Interviewer: How does a small helical binder fit a site that mixes oily and aromatic side chains on strands with charged and hydroxyl groups on loops? Our target is oxidized purine nucleoside triphosphate hydrolase from the Patescibacteria group.

The target sequence: MTNEIEKVLYKAVLVFLVKDGKVCLPVKKLKIGAGKRNGFGGGVEKDESWKNAAAREMVEEAEIKVWPKDLRKIAYLFCRNQTETGLKFTSEIVVFATTFWLGEPKETKEMGPPEWFQIEQLPQSELMPGDKGWLPETLAEKILRNGKKIPMVEIWYGPRQETITRPIRMIWLKPSEEKS

The starting minibinder: MDKVEKLFKKREELLEEFKAKGIKDYDLFREELRKIAKKEYGFTDKELNELEDDFEQFRSHGGLLSKEERKRR

The predicted pose of the binder on its target:
Amino acid sequence: MTNEIEKVLYKAVLVFLVKDGKVCLPVKKLKIGAGKRNGFGGGVEKDESWKNAAAREMVEEAEIKVWPKDLRKIAYLFCRNQTETGLKFTSEIVVFATTFWLGEPKETKEMGPPEWFQIEQLPQSELMPGDKGWLPETLAEKILRNGKKIPMVEIWYGPRQETITRPIRMIWLKPSEEKS
Amino acid sequence: MDKVEKLFKKREELLEEFKAKGIKDYDLFREELRKIAKKEYGFTDKELNELEDDFEQFRSHGGLLSKEERKRR
């Protein structure tokens, strides 16, 4: 297998709401990742910017208004996915955090009621298998310590993202090294 | 180009076609995409069922609505 960049076939955004040192991690109700805690998000549509996709998904998934200018990029994820039948593809996820929004996050069809956790005490056993290795460290560095570096994370998922097949790879990029 | 990449590209093309025609029916879109995938790219139903879970991981139907969603809206 070459180590060349695998083509990204799917692009998505993930948004974490942050307040008073806590992060909102509702339980996902449907589809891959159901039963696990996560932020809000969804696919990026054709000709849609990452930040506009994030803002749109916050209306759809949490019924709150988030402005693109208030979104902080905190991570890049490359999920190397595979299926039971052996198909493989990569999804690219840009992860944002925000401390400012209009409205109250609400339970929706896709996401359970808002639940808030101290960033230094995340419920790690309830996170996606691939998030245990990067999410706590990333939130602590970016939010609590206001660090300038941003991680690029590779996650190798087994079928339906129920397992990881090898340890994640995490590289912290300086601002001048960020991808657009 | 492998068949998964072909399918993802075709999915984007078909979404654009439905948007241009003003068709919001996700179930029709799904049926058309699966038909193309099996006939032209050799996918099995099992493979497509698995990929649909991944396509919809974040509840994105590309702006289309399922039958159930249309009835509730």
């Amino acid at each position: 297998m070459t180590n060349e960049i695998e083509k990204v076939l799917y692009k998505a955004v993930l948004v974490f709401l942050v307040k008073d040192g806590k992060v909102c991690l509702p339980v996902k109700k449907l589809k891959i990742g159901a039963g696990k805690r996560n932020g809000f998000g969804g696919g990026v549509e054709k000709d849609e910017s990452w930040k506009n996709a994030a803002a749109r998904e916050m209306v759809e998934e949490a019924e709150i208004k988030v402005w693109p200018k208030d979104l902080r990029k905190i991570a890049y994820l490359f999920c190397r996915n595979q299926t039971e039948t052996g198909l493989k593809f990569t999804s690219e996820i840009v992860v944002f955090a925000t401390t400012f929004w209009l409205g109250e996050p609400k339970e929706t069809k896709e996401m359970g009621p808002p639940e808030w956790f101290q960033i230094e005490q995340l419920p790690q056993s309830e996170l996606m298998p691939g998030d245990k290795g990067w999410l706590p460290e990333t939130l602590a560095e970016k939010i609590l310590r206001n660090g300038k570096k941003i991680p690029m994370v590779e996650i190798w998922y087994g079928p339906r993202q129920e397992t990881i097949t090898r340890p994640i790879r995490m590289i912290w990029l300086k601002p001048s090294e960020e991808k657009s | 180009m492998d068949k998964v990449e072909k399918l993802f590209k075709k999915r984007e093309e078909l979404l654009e076609e439905f948007k241009a025609k003003g068709i919001k029916d996700y179930d029709l879109f799904r049926e058309e995409l699966r038909k193309i995938a099996k006939k032209e790219y050799g996918f099995t139903d099992k493979e497509l069922n698995e990929l649909e879970d991944d396509f919809e991981q974040f509840r994105s139907h590309g702006g289309l609505l399922s039958k159930e969603e249309r009835k509730r809206r």

Designer: It has to cover nonpolar surface without leaving buried polar groups unpaired. All structures and binding effects here are computed, not measured. Each mutant builds on the best design so far, the parent sequence. Mutated residues are the binder's, and their contact partners are the target's.

Interviewer: What do E5L and R59N do?

Designer: E5 rests against K7 and L9, while R59 forms salt bridges with E60, E61 and E110. The pair is predicted to weaken binding. L5 keeps only L9, N59 grazes K31, and the binder shifts, possibly because charge pairing is lost.

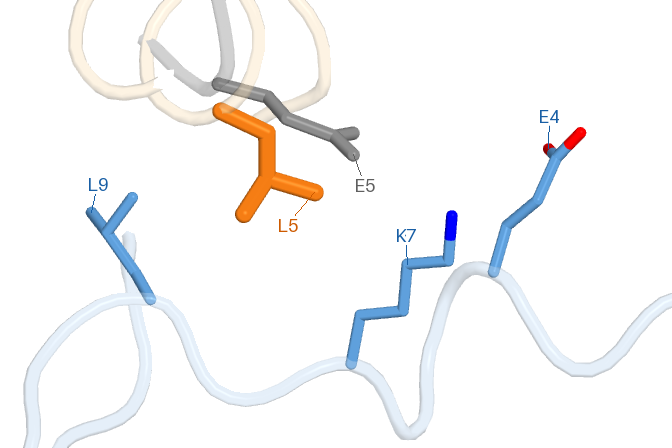
E5L beside target K7 and L9, with the old side chain gray, the new one orange and target residues blue. Each close-up shows one of several predicted models, with close polar atoms joined by dashes; the text follows the consensus of the predictions, so the two can differ.

Interviewer: And D54F with R59S?

Designer: D54 lies against I32 and F89, and R59 has those salt bridges. This is a better predicted binder and becomes the parent sequence. F54 adds N81 and Q161, while S59 touches E110. A ring probably suits that oily patch better than a carboxylate, though neither mutation is isolated.

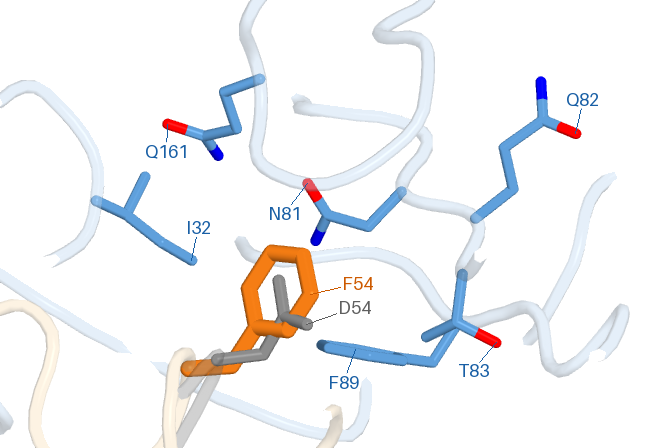
D54F among target I32, N81, F89 and Q161.

Interviewer: What about Y41F and Q57M?

Designer: Y41 has no lasting contact; Q57 touches I32 and hydrogen-bonds to Q161 and, through its backbone, K28. Together the mutations are predicted to strengthen binding, and both stay. M57 keeps the backbone bond and lies against I32 and Q161, where a flexible nonpolar chain may fit better.

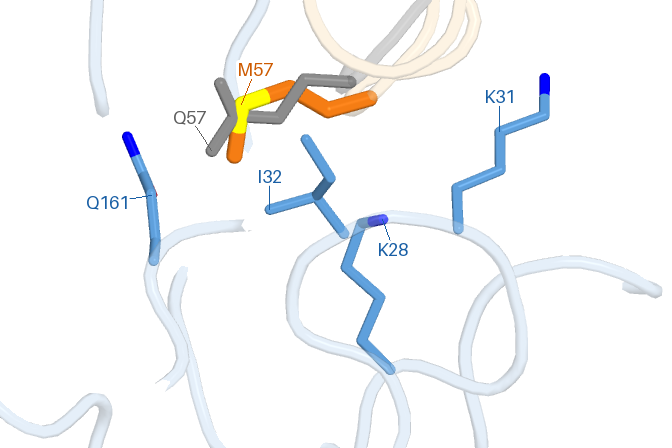
Q57M with target K28, I32 and Q161.

Interviewer: F43L and E56K?

Designer: F43 contacts L87, and E56 contacts K31. The mutant is a poorer predicted binder. Both replacements only brush those partners, plausibly because leucine is smaller and lysine repels K31.

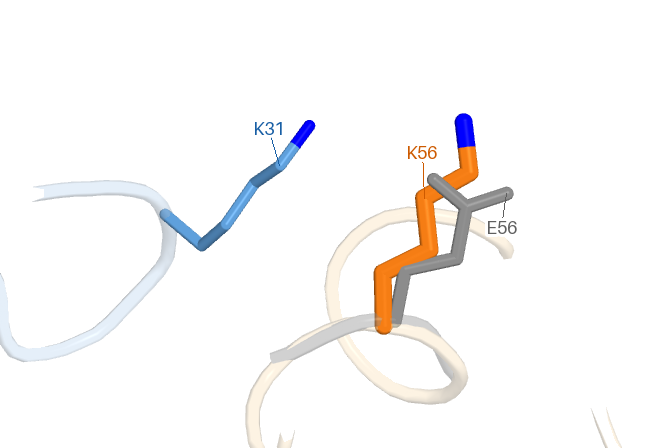
E56K beside target K31.

Interviewer: How does E50T with S59A fare?

Designer: E50 hydrogen-bonds to T83, T85 and the backbone of E84 and T85; S59 bonds to E110. Predicted binding is far weaker. No reliable placement emerges, so losing those bonds is only a possible cause.

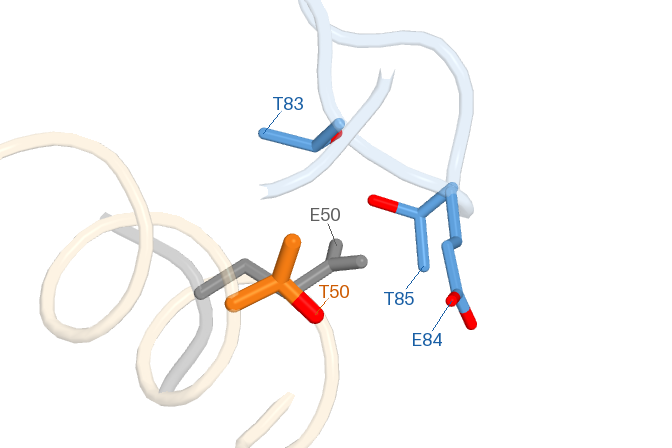
E50T overlaid on the parent's pose, near target T83, E84 and T85.

Interviewer: And E12H with E50G?

Designer: E12 touches target K46, and E50 holds that same loop. Predicted binding is about unchanged, so the parent sequence stays. H12 grazes L9, G50 hardly reaches T83 and E84, and binder L51 gains T83. The glutamate's bonds therefore seem dispensable in this mutant.

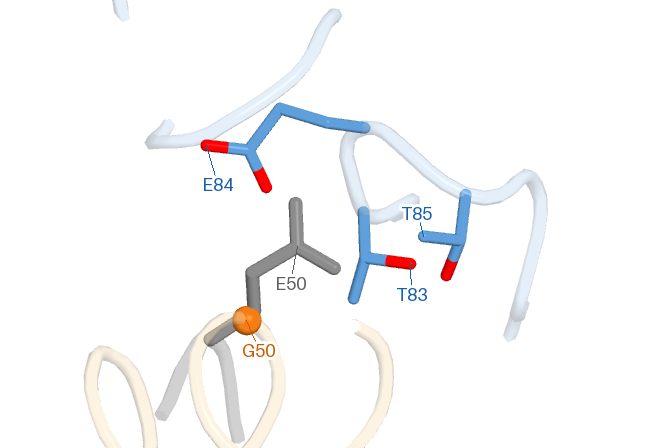
E50G beside target T83, E84 and T85.

Interviewer: What happens with E5D and S60D?

Designer: E5 pairs with K7 and touches L9; S60 hydrogen-bonds to target E57 and the G43 backbone. The predicted effect is neutral, and neither is kept. D5 retains both partners and D60 bonds to Y10, perhaps an even trade.

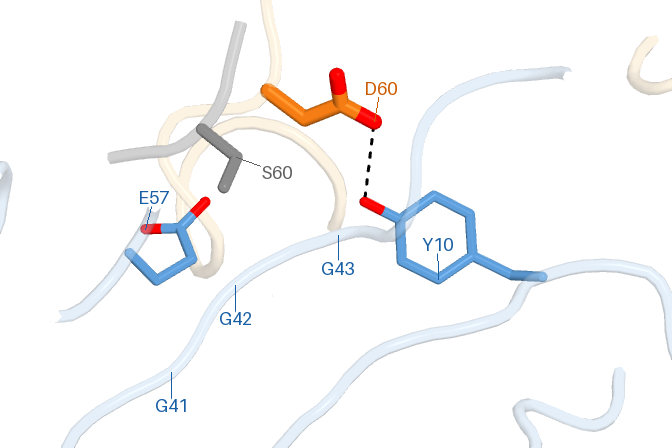
S60D near target Y10, G43 and E57.

Interviewer: L15I and E47Q?

Designer: L15 makes no stable contact, and E47 lies against T85 and L87. The pair is predicted to strengthen binding and joins the parent sequence. Their own contacts are unchanged and don't explain why. Elsewhere, binder F55 gains Y10 and F58 gains A12, suggesting a subtle resettling.

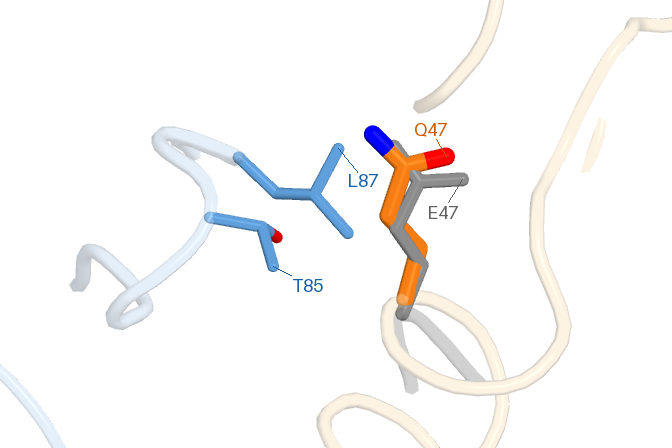
E47Q beside target T85 and L87.

Interviewer: What about E16D with E50Q?

Designer: E16 touches target K46, and E50 bonds to the T83 to T85 stretch. This is a far poorer predicted binder, with no dependable pose. An amide may suit that loop less than a carboxylate, but E16D could also contribute.

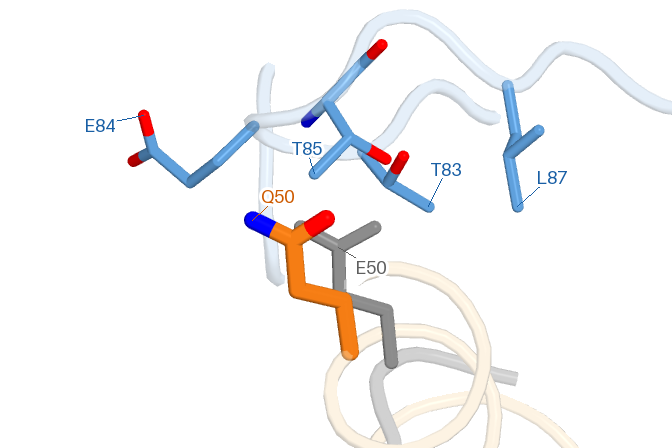
E50Q overlaid on the parent's pose, near target T83, E84 and T85.

Interviewer: And M57L with F58M?

Designer: M57's side chain meets I32 and Q161; F58 nestles among Y10, A12, G42 and I93. These mutations are predicted to weaken binding. L57 touches Y10 and I32, while M58 keeps only Y10, suggesting that the ring fills this recess better.

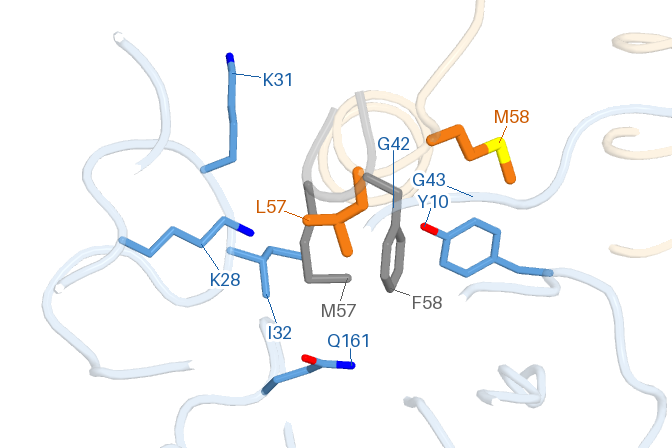
M57L and F58M among target Y10, I32, G42 and Q161.

Interviewer: F43M and E50K?

Designer: F43 leans on L87, next to the loop E50 holds. Modelled binding weakens sharply, and the binder's position is uncertain. Lysine cannot accept hydrogen bonds as glutamate does, which may be part of the reason.

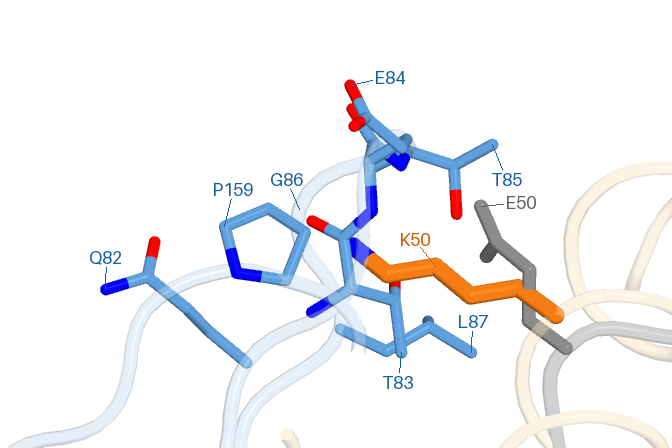
E50K overlaid on the parent's pose, near target T83, T85 and L87.

Interviewer: What comes of E50S with M57D?

Designer: E50 has its loop bonds, and M57 covers I32 and Q161. The result is a much poorer predicted binder with no trustworthy pose. Putting a charge beside oily I32 could be costly, as could shortening residue 50.

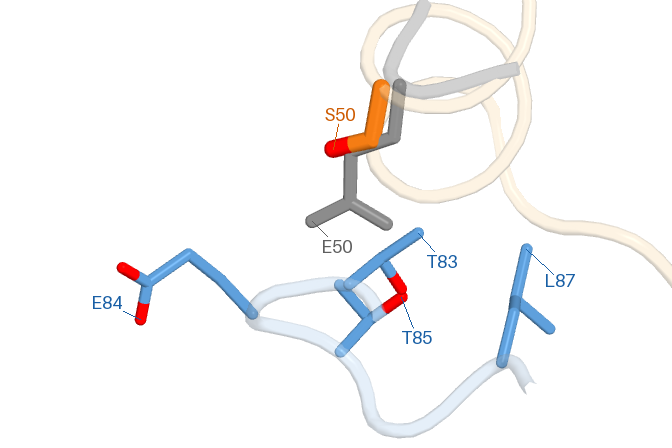
E50S overlaid on the parent's pose, near target T83, E84 and T85.

Interviewer: How about F43W and Q47I?

Designer: Both original residues touch L87, and Q47 also meets T85. The pair is predicted to weaken binding greatly. The binder sits differently, with both replacements at E177; perhaps the original arrangement cannot accommodate their shapes.

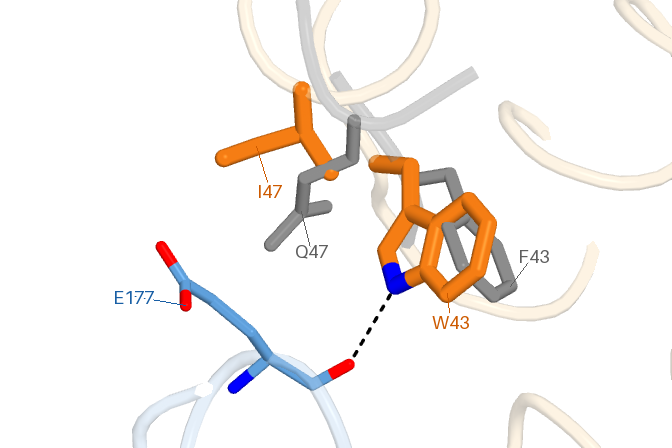
Q47I and F43W near target E177, with the old binder overlaid on the new pose.

Interviewer: E16W and M57N?

Designer: E16 meets target K46, and M57 lies over I32 and Q161. Predicted binding falls steeply. W16 keeps its partner; N57 bonds to K28 and touches I32 but loses Q161, and binder S60 loses Y10. A short polar residue may cover this patch poorly.

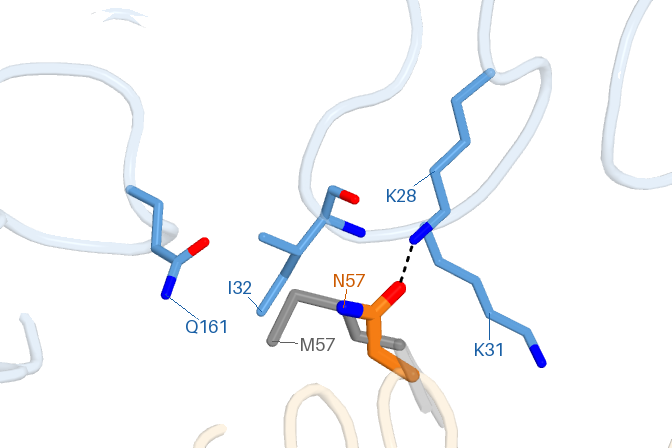
M57N with target K28, I32 and Q161.

Interviewer: And F54M with E56I?

Designer: F54 now rests on Y10 and F89, and E56 forms a salt bridge with K31. This mutant is a far poorer predicted binder. The pose moves, taking M54 to a patch including F78 and M152 and leaving I56 without a partner. Losing both ring and charge may unseat the helix.

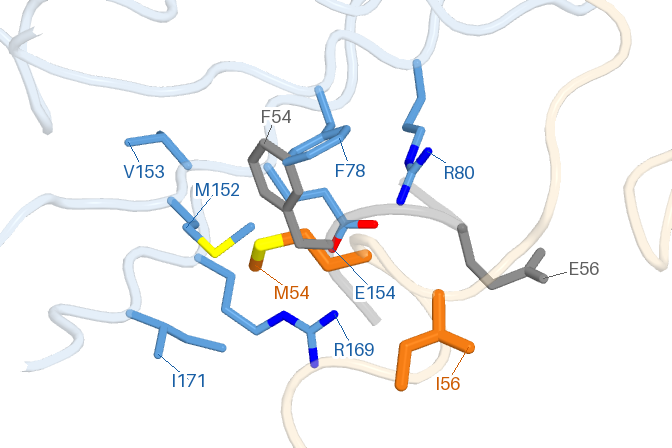
F54M and E56I with target F78, R80 and M152, the old binder overlaid on the new pose.

Interviewer: What do E56P and R73Y do?

Designer: E56 pairs with K31, while R73 only brushes K109. They are predicted to weaken binding severely once replaced. Neither new residue holds a contact, and the binder shifts. Proline probably disturbs the helix besides removing the salt bridge.

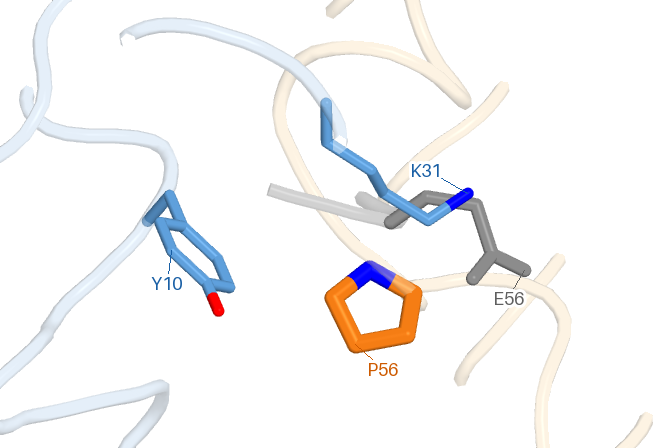
E56P with target Y10 and K31.

Interviewer: F8W and E50L?

Designer: F8 sits against L9, Y10 and F89, and E50 bonds to its loop. Predicted binding is much weaker, with no credible placement. Tryptophan might crowd the strands, and leucine offers the loop no polar partner.

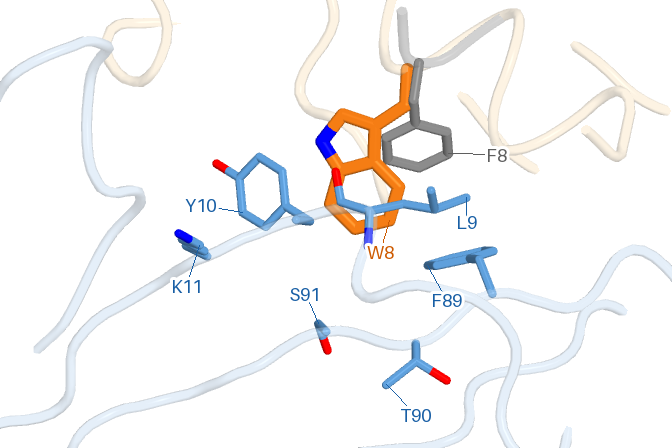
F8W overlaid on the parent's pose, near target L9, Y10 and F89.

Interviewer: And D53L with R73E?

Designer: D53 forms a salt bridge with R160, and R73 grazes K109. This is a far poorer predicted binder. L53 touches I32 and R160, E73 has no stable partner, and binder F54 and F55 lose Y10. Nonpolar contact may not replace the charge pair.

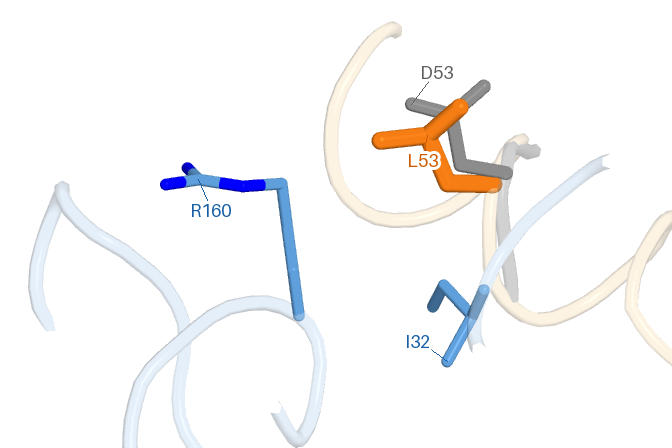
D53L beside target I32 and R160.

Interviewer: Which design comes out best?

Designer: The one carrying L15I, Y41F, E47Q, D54F, Q57M and R59S, a far better predicted binder than the start.

Its sequence: MDKVEKLFKKREELIEEFKAKGIKDYDLFREELRKIAKKEFGFTDKQLNELEDFFEMFSSHGGLLSKEERKRR

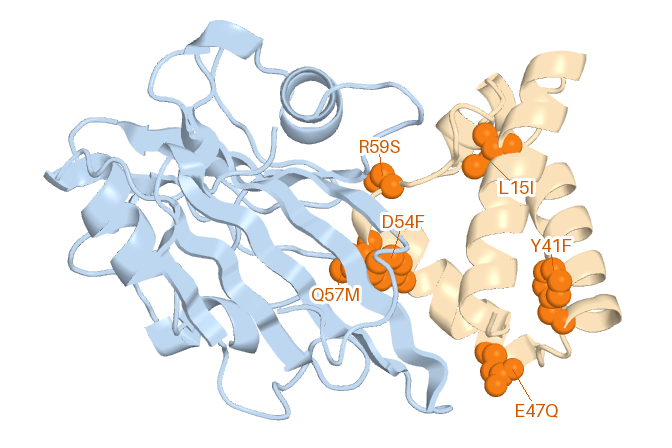
The final complex, with the target pale blue, the binder pale orange and side chains that differ from the start as orange spheres.

Interviewer: So what does this target want from a binder?

Designer: The predictions favor a nonpolar centre: binder F8, F54, F55 and F58 around target Y10, methionine at 57 against I32 and Q161, and binder V4, F43 and L51 against L87. Around it, they favor matched polar groups: binder D53 facing R160, E56 facing K31, Q47 beside T85, and E50 bonding to T83 and T85.

They disfavor short polar residues at 57, methionine for the rings at 54 and 58, tryptophan at 8 or 43, and losing the acids at 53 and 56. At 50, only the glycine mutant holds level with glutamate. Because the mutations come in pairs, each of these preferences remains an inference.